A phenylalanine sits on a helix at the centre of this site, with aliphatic side chains beside it and charged ones farther out. It belongs to our target, an SIS domain-containing protein from Coprobacillaceae.

Target sequence: MKEDYQKTVDFTANLFDLDELRHIVQAMKKAKQIDVYTSAGNIYFAENFKFQMQEIGVNVNVPLEEYQQRLTASIGDKRHFAIMISFQGRGILSDILPRIIKERGSKLLLISAYDFDLKDLKPDYRLYISHHENHYKKISSYSTRLSILFILDILYTCYFETNYDDNVKKKINYYDLIDKYNK

We start from a 66-residue minibinder that meets the site with two helices: MKFSEEEFEEEKEALDYLIDNVEDRMKKARAKGADEDDEDLKELNRLLRALKRAQRRLRELRRQNQ

Here is the predicted structure of the unmutated complex.
Amino acid sequence: MKEDYQKTVDFTANLFDLDELRHIVQAMKKAKQIDVYTSAGNIYFAENFKFQMQEIGVNVNVPLEEYQQRLTASIGDKRHFAIMISFQGRGILSDILPRIIKERGSKLLLISAYDFDLKDLKPDYRLYISHHENHYKKISSYSTRLSILFILDILYTCYFETNYDDNVKKKINYYDLIDKYNK
Amino acid sequence: MKFSEEEFEEEKEALDYLIDNVEDRMKKARAKGADEDDEDLKELNRLLRALKRAQRRLRELRRQNQ
């Protein structure tokens, strides 16, 4: 017996709420310091983002080890913008770290699976790693890495665009200085 | 770093969906009388450019992953 499934791909998760993205970028521009917190498996994407931001003169800190993450969060304050990347929350990313970040008054952007929840904490901003309506597709783990890479790339591009001419000048000036001594 | 073809296809579908969504929002805004100076249309256009750039980078990364 064959059952006719009408397979409908319904992407109910919006990776980017336009208003949320705008608020995130404005908060990042106001911040004295941007810190990215994630697990070892995602460090490559955080470092790529740090490099992109460095090219336009913006310092991004990526503490690599648990102690450094806790110390960085503890030093933070209302002028810090924290980006936490965790699909389902692991180790200190699930509770301890976001609790310290919020206690210190830092702004918190959570980039996670749609169904991950910080319990009694609420991030200031939220972006979602790929999520599809579940009755049509399993969403699962195999797309999270590439989604993280492109969420950060889009965030960088939106940041760049808000001050486009100045950021172009910065990149050109830095490149010229680097090239001057590249013999 | 290597990604599977399934990973690339899933991300492509997500980007295609987002682009379609932004284009539909722009179409609806224009139907209501928004013009090129409308701030919401400008923001949608910036987002559209970012998504299309991401699409190009996804294609490039996919080629390099062979």

All structures and effects on binding described here are inferred by computation, and none is measured. Each design changes the template, meaning the best binder so far.

## Design 1: E43Q

Binder Glu43, in helix 2, lies against target Leu18 and forms a salt bridge with target Arg22. With E43Q, the ranking is essentially unchanged. Glutamine keeps only the leucine contact, which suggests that the salt bridge adds little. The template stays.

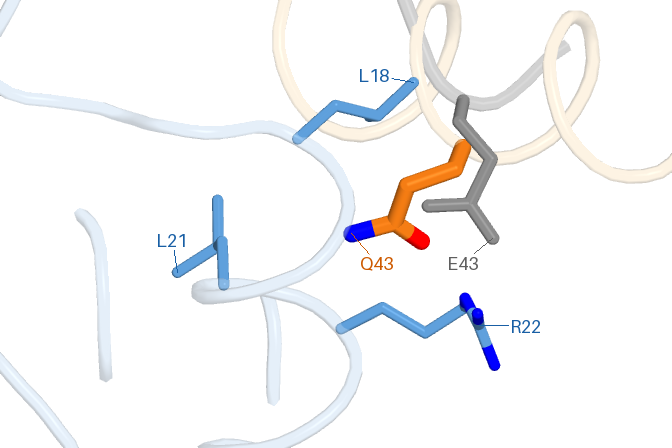
E43Q near target Leu18, Leu21 and Arg22, with the old side chain gray, the new one orange and target residues blue. Only one of the repeated predictions is pictured each time, with dashes for its possible hydrogen bonds; some don't hold up in repeat predictions, and the text doesn't count them.

## Design 2: A54Y

A54Y replaces a helix 2 alanine that rests on target Phe150 and Ile154. The design ranks lower and has no reliable binding pose. A tyrosine ring is probably too large for this space.

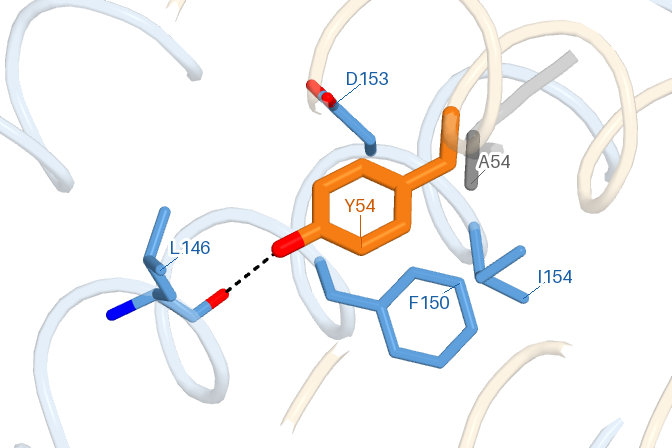
A54Y beside target Leu146, Phe150, Asp153 and Ile154.

## Design 3: E6V+Y17L+A50E

In binder helix 1, Glu6 hydrogen-bonds to target Tyr142 and Tyr17 grazes target Ala13. In helix 2, Ala50 touches target Thr157. The calculation disfavors E6V+Y17L+A50E and cannot place the binder with confidence. Glutamate may crowd the alanine's space, but any of the changes could be responsible.

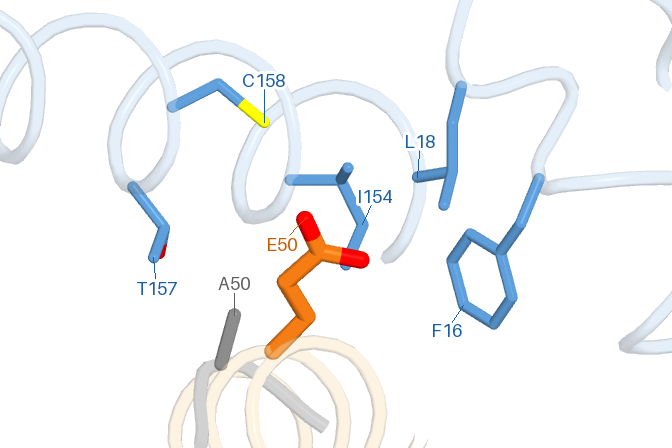
A50E with target Ile154, Thr157 and Cys158.

## Design 4: E11L

Binder Glu11, in helix 1, lies across target Leu146 and Phe150. With E11L the modelled interface improves, and this becomes the template. Leucine touches the same pair, while binder Arg46 gains contact with target Glu161. Leucine may fit its nonpolar neighbours better than glutamate does, though that need not mean the position requires a hydrophobic residue.

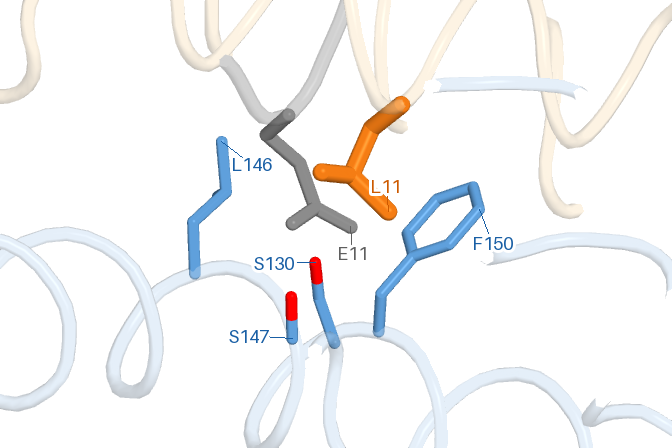
E11L among target Ser130, Leu146, Ser147 and Phe150.

## Design 5: R57H

R57H alters a helix 2 arginine that forms a salt bridge with target Asp153. The design ranks higher, so the change is carried forward. Histidine sits against the same aspartate and hydrogen-bonds to it. A shorter, less flexible side chain may engage the carboxylate at a lower cost in conformational freedom.

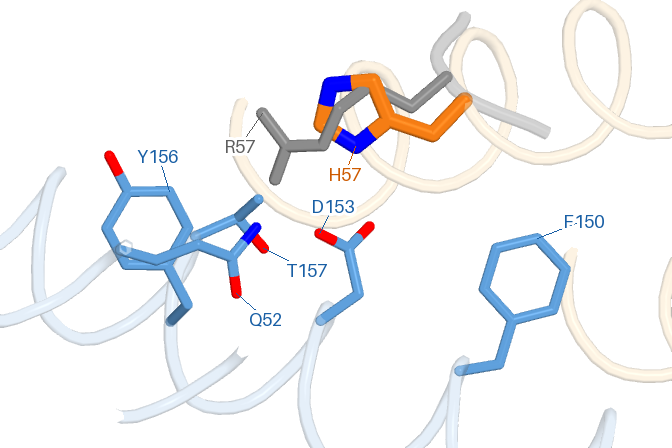
R57H near target Asp153, Tyr156 and Thr157.

## Design 6: R25V

Binder Arg25, in helix 1, touches target Leu18 and pairs with target Asp19, while lying near the like charge of target Arg22. R25V ranks far lower. No dependable pose emerges, suggesting that arginine's reach and salt bridge outweigh any repulsion. Valine is also a poorer helix former.

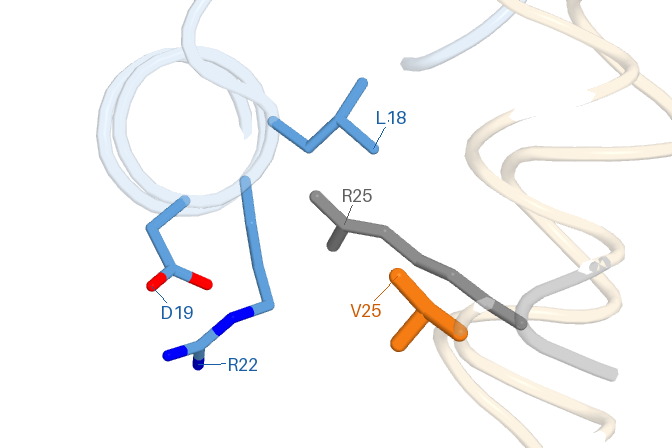
R25V with target Leu18, Asp19 and Arg22.

## Design 7: A50N

Binder Ala50 nestles against target Thr157 and Cys158, and its backbone hydrogen-bonds to that threonine. A50N is strongly disfavored, leaving the binder's placement uncertain. With the backbone this close to the target, there is probably little room for a larger side chain.

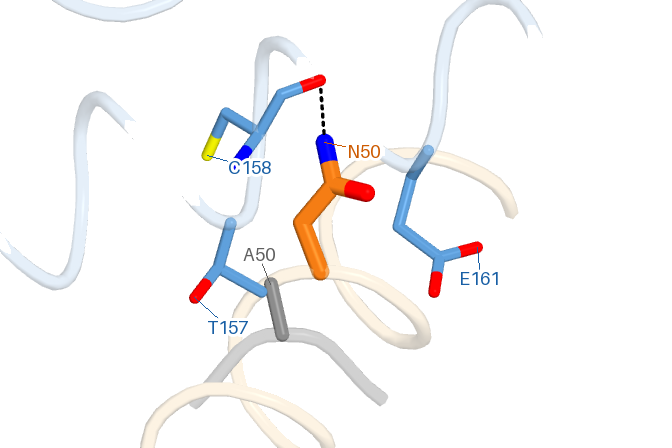
A50N facing target Thr157, Cys158 and Glu161.

## Design 8: E10I+A14I+Y17K

Along binder helix 1, Glu10 touches target His132, Ala14 target Phe16, and Tyr17 target Ala13. E10I+A14I+Y17K is favored by the calculation and becomes the template.

Binder Ile10 now meets target Tyr5, and Ile14 spans target Val9, Thr12 and Phe150. Binder Lys17 keeps the alanine contact and adds a salt bridge to target Asp10. Wider hydrophobic coverage and a matched charge plausibly both help, but we cannot divide the credit.

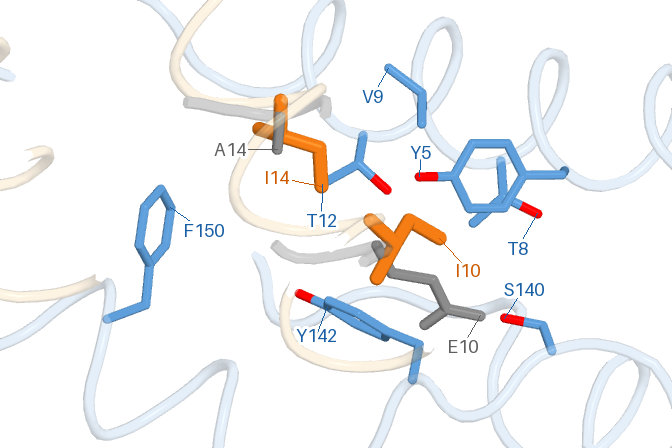
E10I and A14I near target Tyr5, Val9, Thr12 and Phe150.

## Design 9: F3D+I10M+A50S

Phe3, in the binder's N-terminal loop, covers target Arg145 and Leu146. Binder Ile10 touches target Tyr5, and Ala50 meets target Thr157, Cys158 and Glu161. Under F3D+I10M+A50S the modelled interface deteriorates.

The methionine and serine both add hydrogen bonds, but the aspartate finds no lasting partner, and binder Met1 leaves target Tyr44 and Phe45. Loss of the loop's aromatic anchor is a plausible cause, though it is not tested alone.

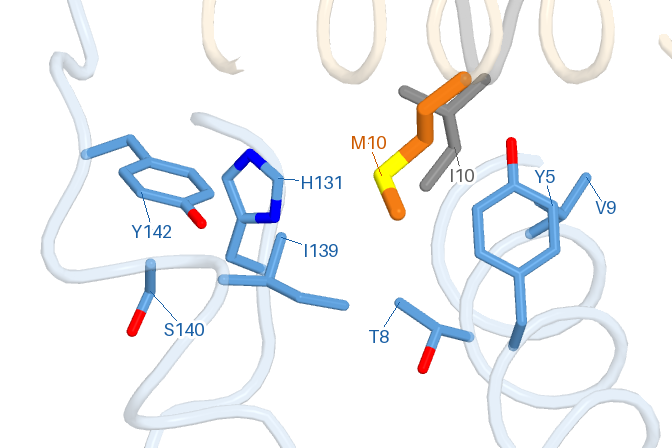
I10M beside target Tyr5, Thr8 and Val9.

## Design 10: E13A+D24A+A54V

On the binder, Glu13 touches target Tyr5 and Val9, Asp24 has no steady partner, and Ala54 only brushes target Asp153, Ile154 and Thr157. E13A+D24A+A54V ranks about level with the template, which is kept.

Valine contacts its predecessor's neighbours more fully and reaches target Phe150, but binder Ala50 loses its backbone hydrogen bond and Ala13 retains only target Val9. The gains and losses may cancel.

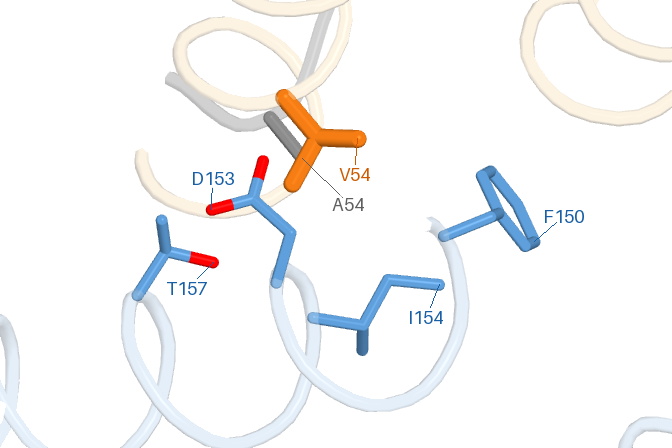
A54V among target Phe150, Asp153, Ile154 and Thr157.

## Design 11: I14T+R46F+L47F

Binder Ile14 contacts target Val9, Thr12 and Phe150. In helix 2, Arg46 touches target Glu161 and Leu47 touches target Leu18. With I14T+R46F+L47F, the modelled interface deteriorates sharply.

The pose shifts, with the threonine hydrogen-bonding to target Gln6 and Asp10 and both phenylalanines reaching target Cys158. New contacts do not guarantee a better fit. Bulk on one helix and polarity on the other may together unseat the binder.

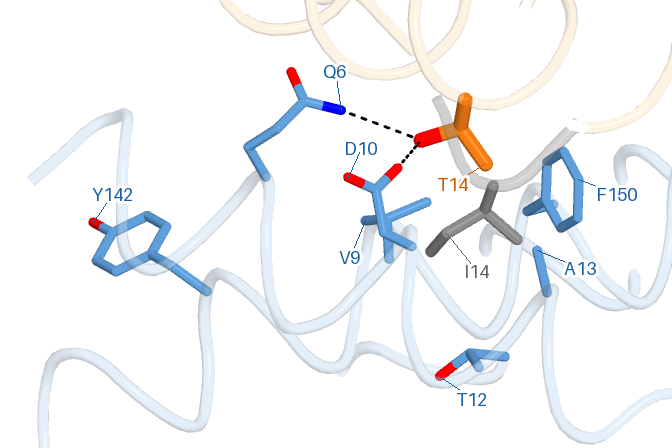
I14T near target Gln6, Val9, Asp10 and Phe150.

## Design 12: R46Y+R49H

Binder Arg46 and Arg49 both touch target Glu161, the latter through a salt bridge. R46Y+R49H ranks much lower. Tyrosine hardly reaches the glutamate, and histidine touches it without an ion pair. This acidic edge seems to prefer long, positive side chains.

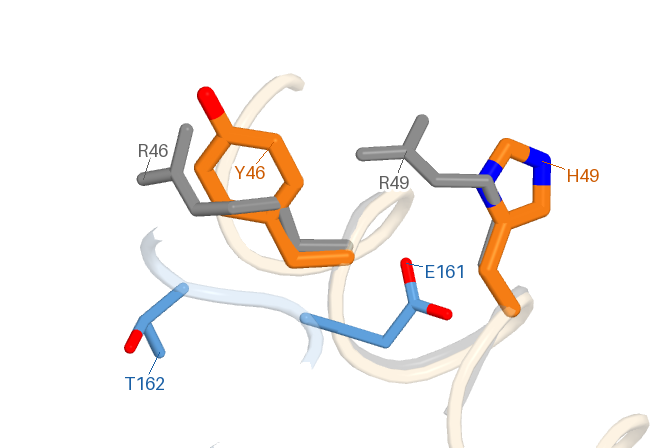
R46Y and R49H opposite target Glu161 and Thr162.

## Design 13: F3Y+I10R+L15K

Binder Phe3 lies on target Arg145 and Leu146, Ile10 on target Tyr5, and Leu15 on target Phe150. The calculation is largely indifferent to F3Y+I10R+L15K, so the template stands.

Each new side chain keeps those partners, and the arginine adds hydrogen bonds to target Ser130 and the backbone of target Ser143. Presumably tyrosine preserves the ring contact, while the methylene stems of arginine and lysine substitute for aliphatic groups.

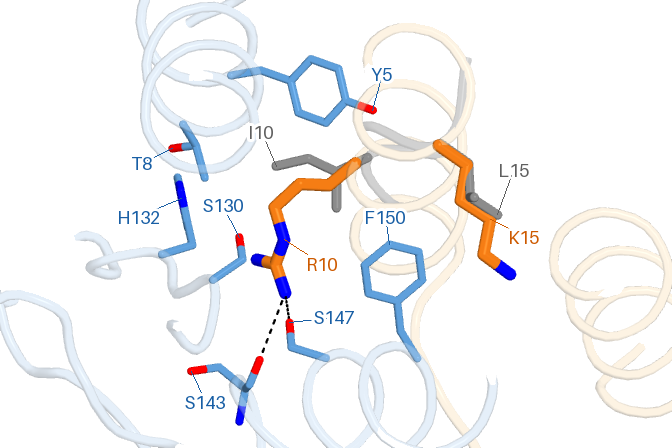
I10R and L15K with target Tyr5, Ser130, Ser143 and Phe150.

## Design 14: L18R

The binder's own Leu18, in helix 1, rests against target Ala13 and Phe16. L18R is heavily disfavored and yields no trustworthy pose. The likely difficulty is fitting a large charged group onto a nonpolar patch.

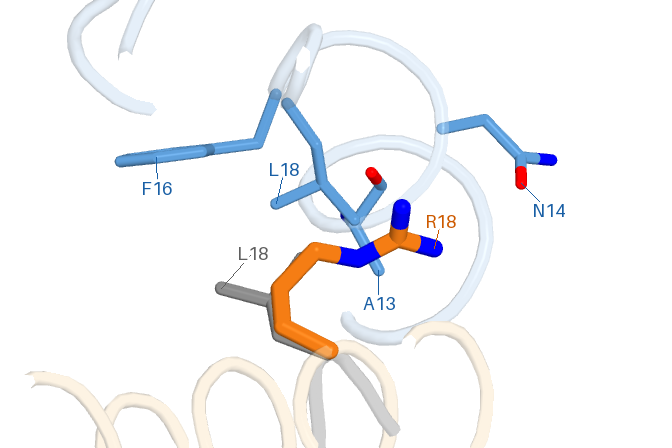
L18R laid onto the template's pose, near target Ala13, Asn14, Phe16 and Leu18.

## Design 15: E9D+R46D+H57R

The backbone of binder Glu9 hydrogen-bonds to target Tyr5. Binder Arg46 touches target Glu161, and His57 engages target Asp153 and Tyr156. E9D+R46D+H57R ranks far below the template.

Binder Asp9 only skims its tyrosine partner, Asp46 brings negative charge close to target Glu161, and Arg57 regains its salt bridge but misses target Tyr156. Repulsion probably contributes, as may undoing the change favored in Design 5.

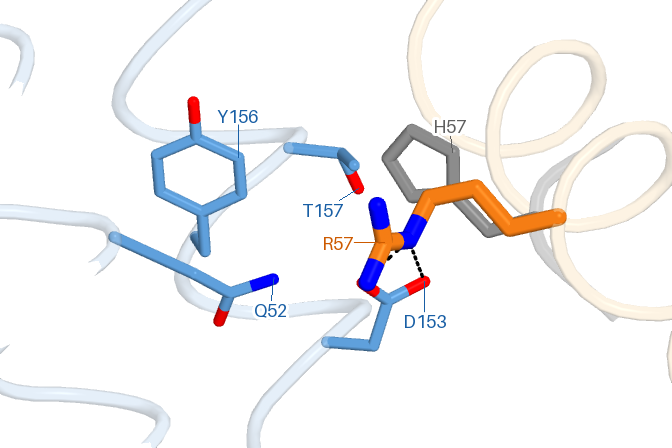
H57R beside target Gln52, Asp153, Tyr156 and Thr157.

## Design 16: F3L+R49Y+A50V

Binder Phe3 covers target Arg145 and Leu146, Arg49 pairs with target Glu161, and Ala50 fits against target Thr157, Cys158 and Glu161. The calculation strongly disfavors F3L+R49Y+A50V and settles on no convincing pose. Crowding at binder position 50 would agree with Design 7, although removing the ring and the charge may also matter.

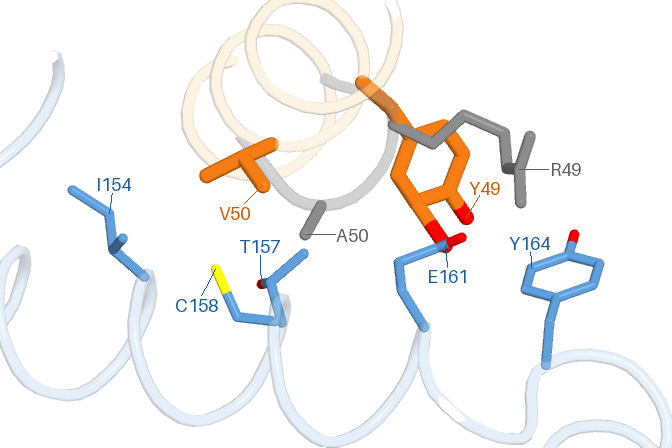
A50V and R49Y near target Thr157, Cys158, Glu161 and Tyr164.

## Design 17: L11D+L47M

Binder Leu11 contacts target Leu146 and Phe150, while Leu47 touches target Leu18. With L11D+L47M the modelled interface improves, and both changes enter the template.

Aspartate keeps only the phenylalanine contact, whereas methionine extends to target Leu21, Arg22 and Cys158. In binder helix 1, Ile14 gains target Phe16, Leu15 gains target Ile154, and Leu18 meets the target's Leu18. Given Design 4, the aspartate is a surprise that its contacts do not explain. Flexible methionine and the new packing may compensate for it, but neither change is tested alone.

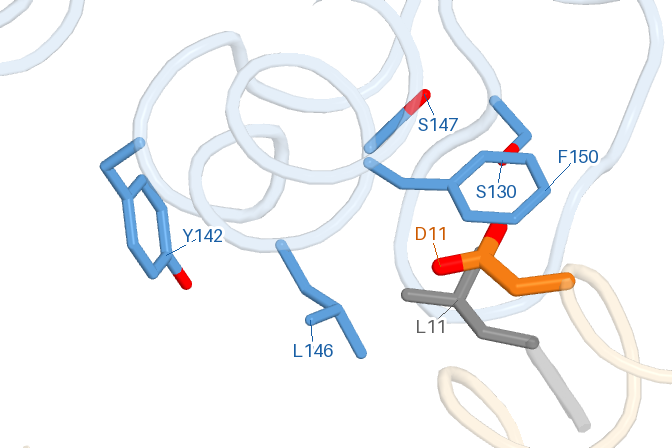
L11D among target Ser130, Leu146, Ser147 and Phe150.

## Design 18: E5L+L15A

In binder helix 1, Glu5 makes no persistent target contact, and Leu15 lies on target Phe150 and Ile154. E5L+L15A ranks lower and is set aside. The new leucine also lacks a partner, and the alanine scarcely reaches target Phe150. Lost hydrophobic packing at binder position 15 is therefore the likelier cause.

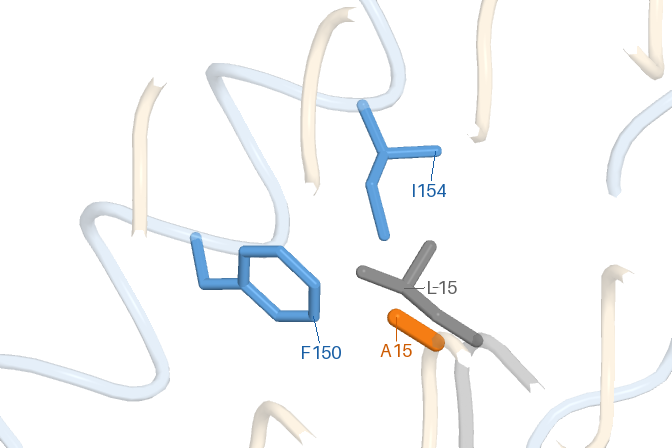
L15A opposite target Phe150 and Ile154.

## What the target wants

The best binder overall is Design 17, which ranks far higher than the start and has a confidently predicted interface. Relative to the start, it carries E10I+E11D+A14I+Y17K+L47M+R57H.

Final sequence: MKFSEEEFEIDKEILDKLIDNVEDRMKKARAKGADEDDEDLKELNRMLRALKRAQRHLRELRRQNQ

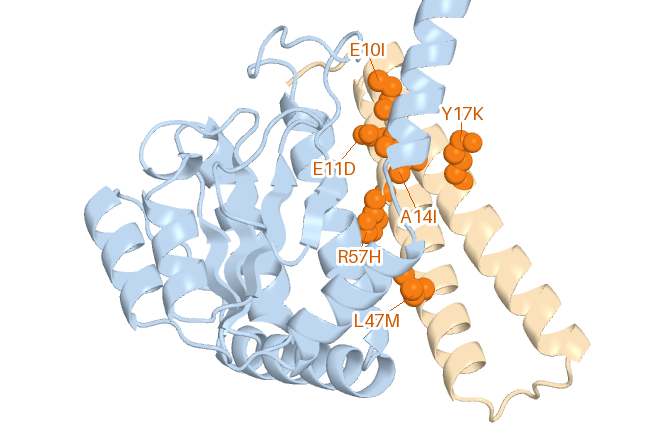
The final complex, with the target pale blue, the binder pale orange and side chains that differ from the start as orange spheres.

The predictions favor a largely hydrophobic face on binder helix 1, with Ile14 and Leu15 over target Phe150 and binder Leu18 kept nonpolar. They also favor an aromatic ring at binder position 3, against target Arg145 and Leu146. Binder positions 10, 11 and 15 can carry charge in some combinations.

Binder helix 2 fares best with alanine at 50, a small residue at 54, flexible methionine at 47, and histidine at 57 facing target Asp153. At the edges, the calculation favors binder Arg25 for target Asp19, and binder Arg46 and Arg49 for target Glu161.

The single changes to avoid are R25V, L18R, A50N and A54Y, which respectively remove an edge salt bridge, put charge on a nonpolar patch, and enlarge two closely seated alanines. Combined changes argue more tentatively against trimming binder Leu15, losing the ring at position 3, or replacing the arginines around target Glu161.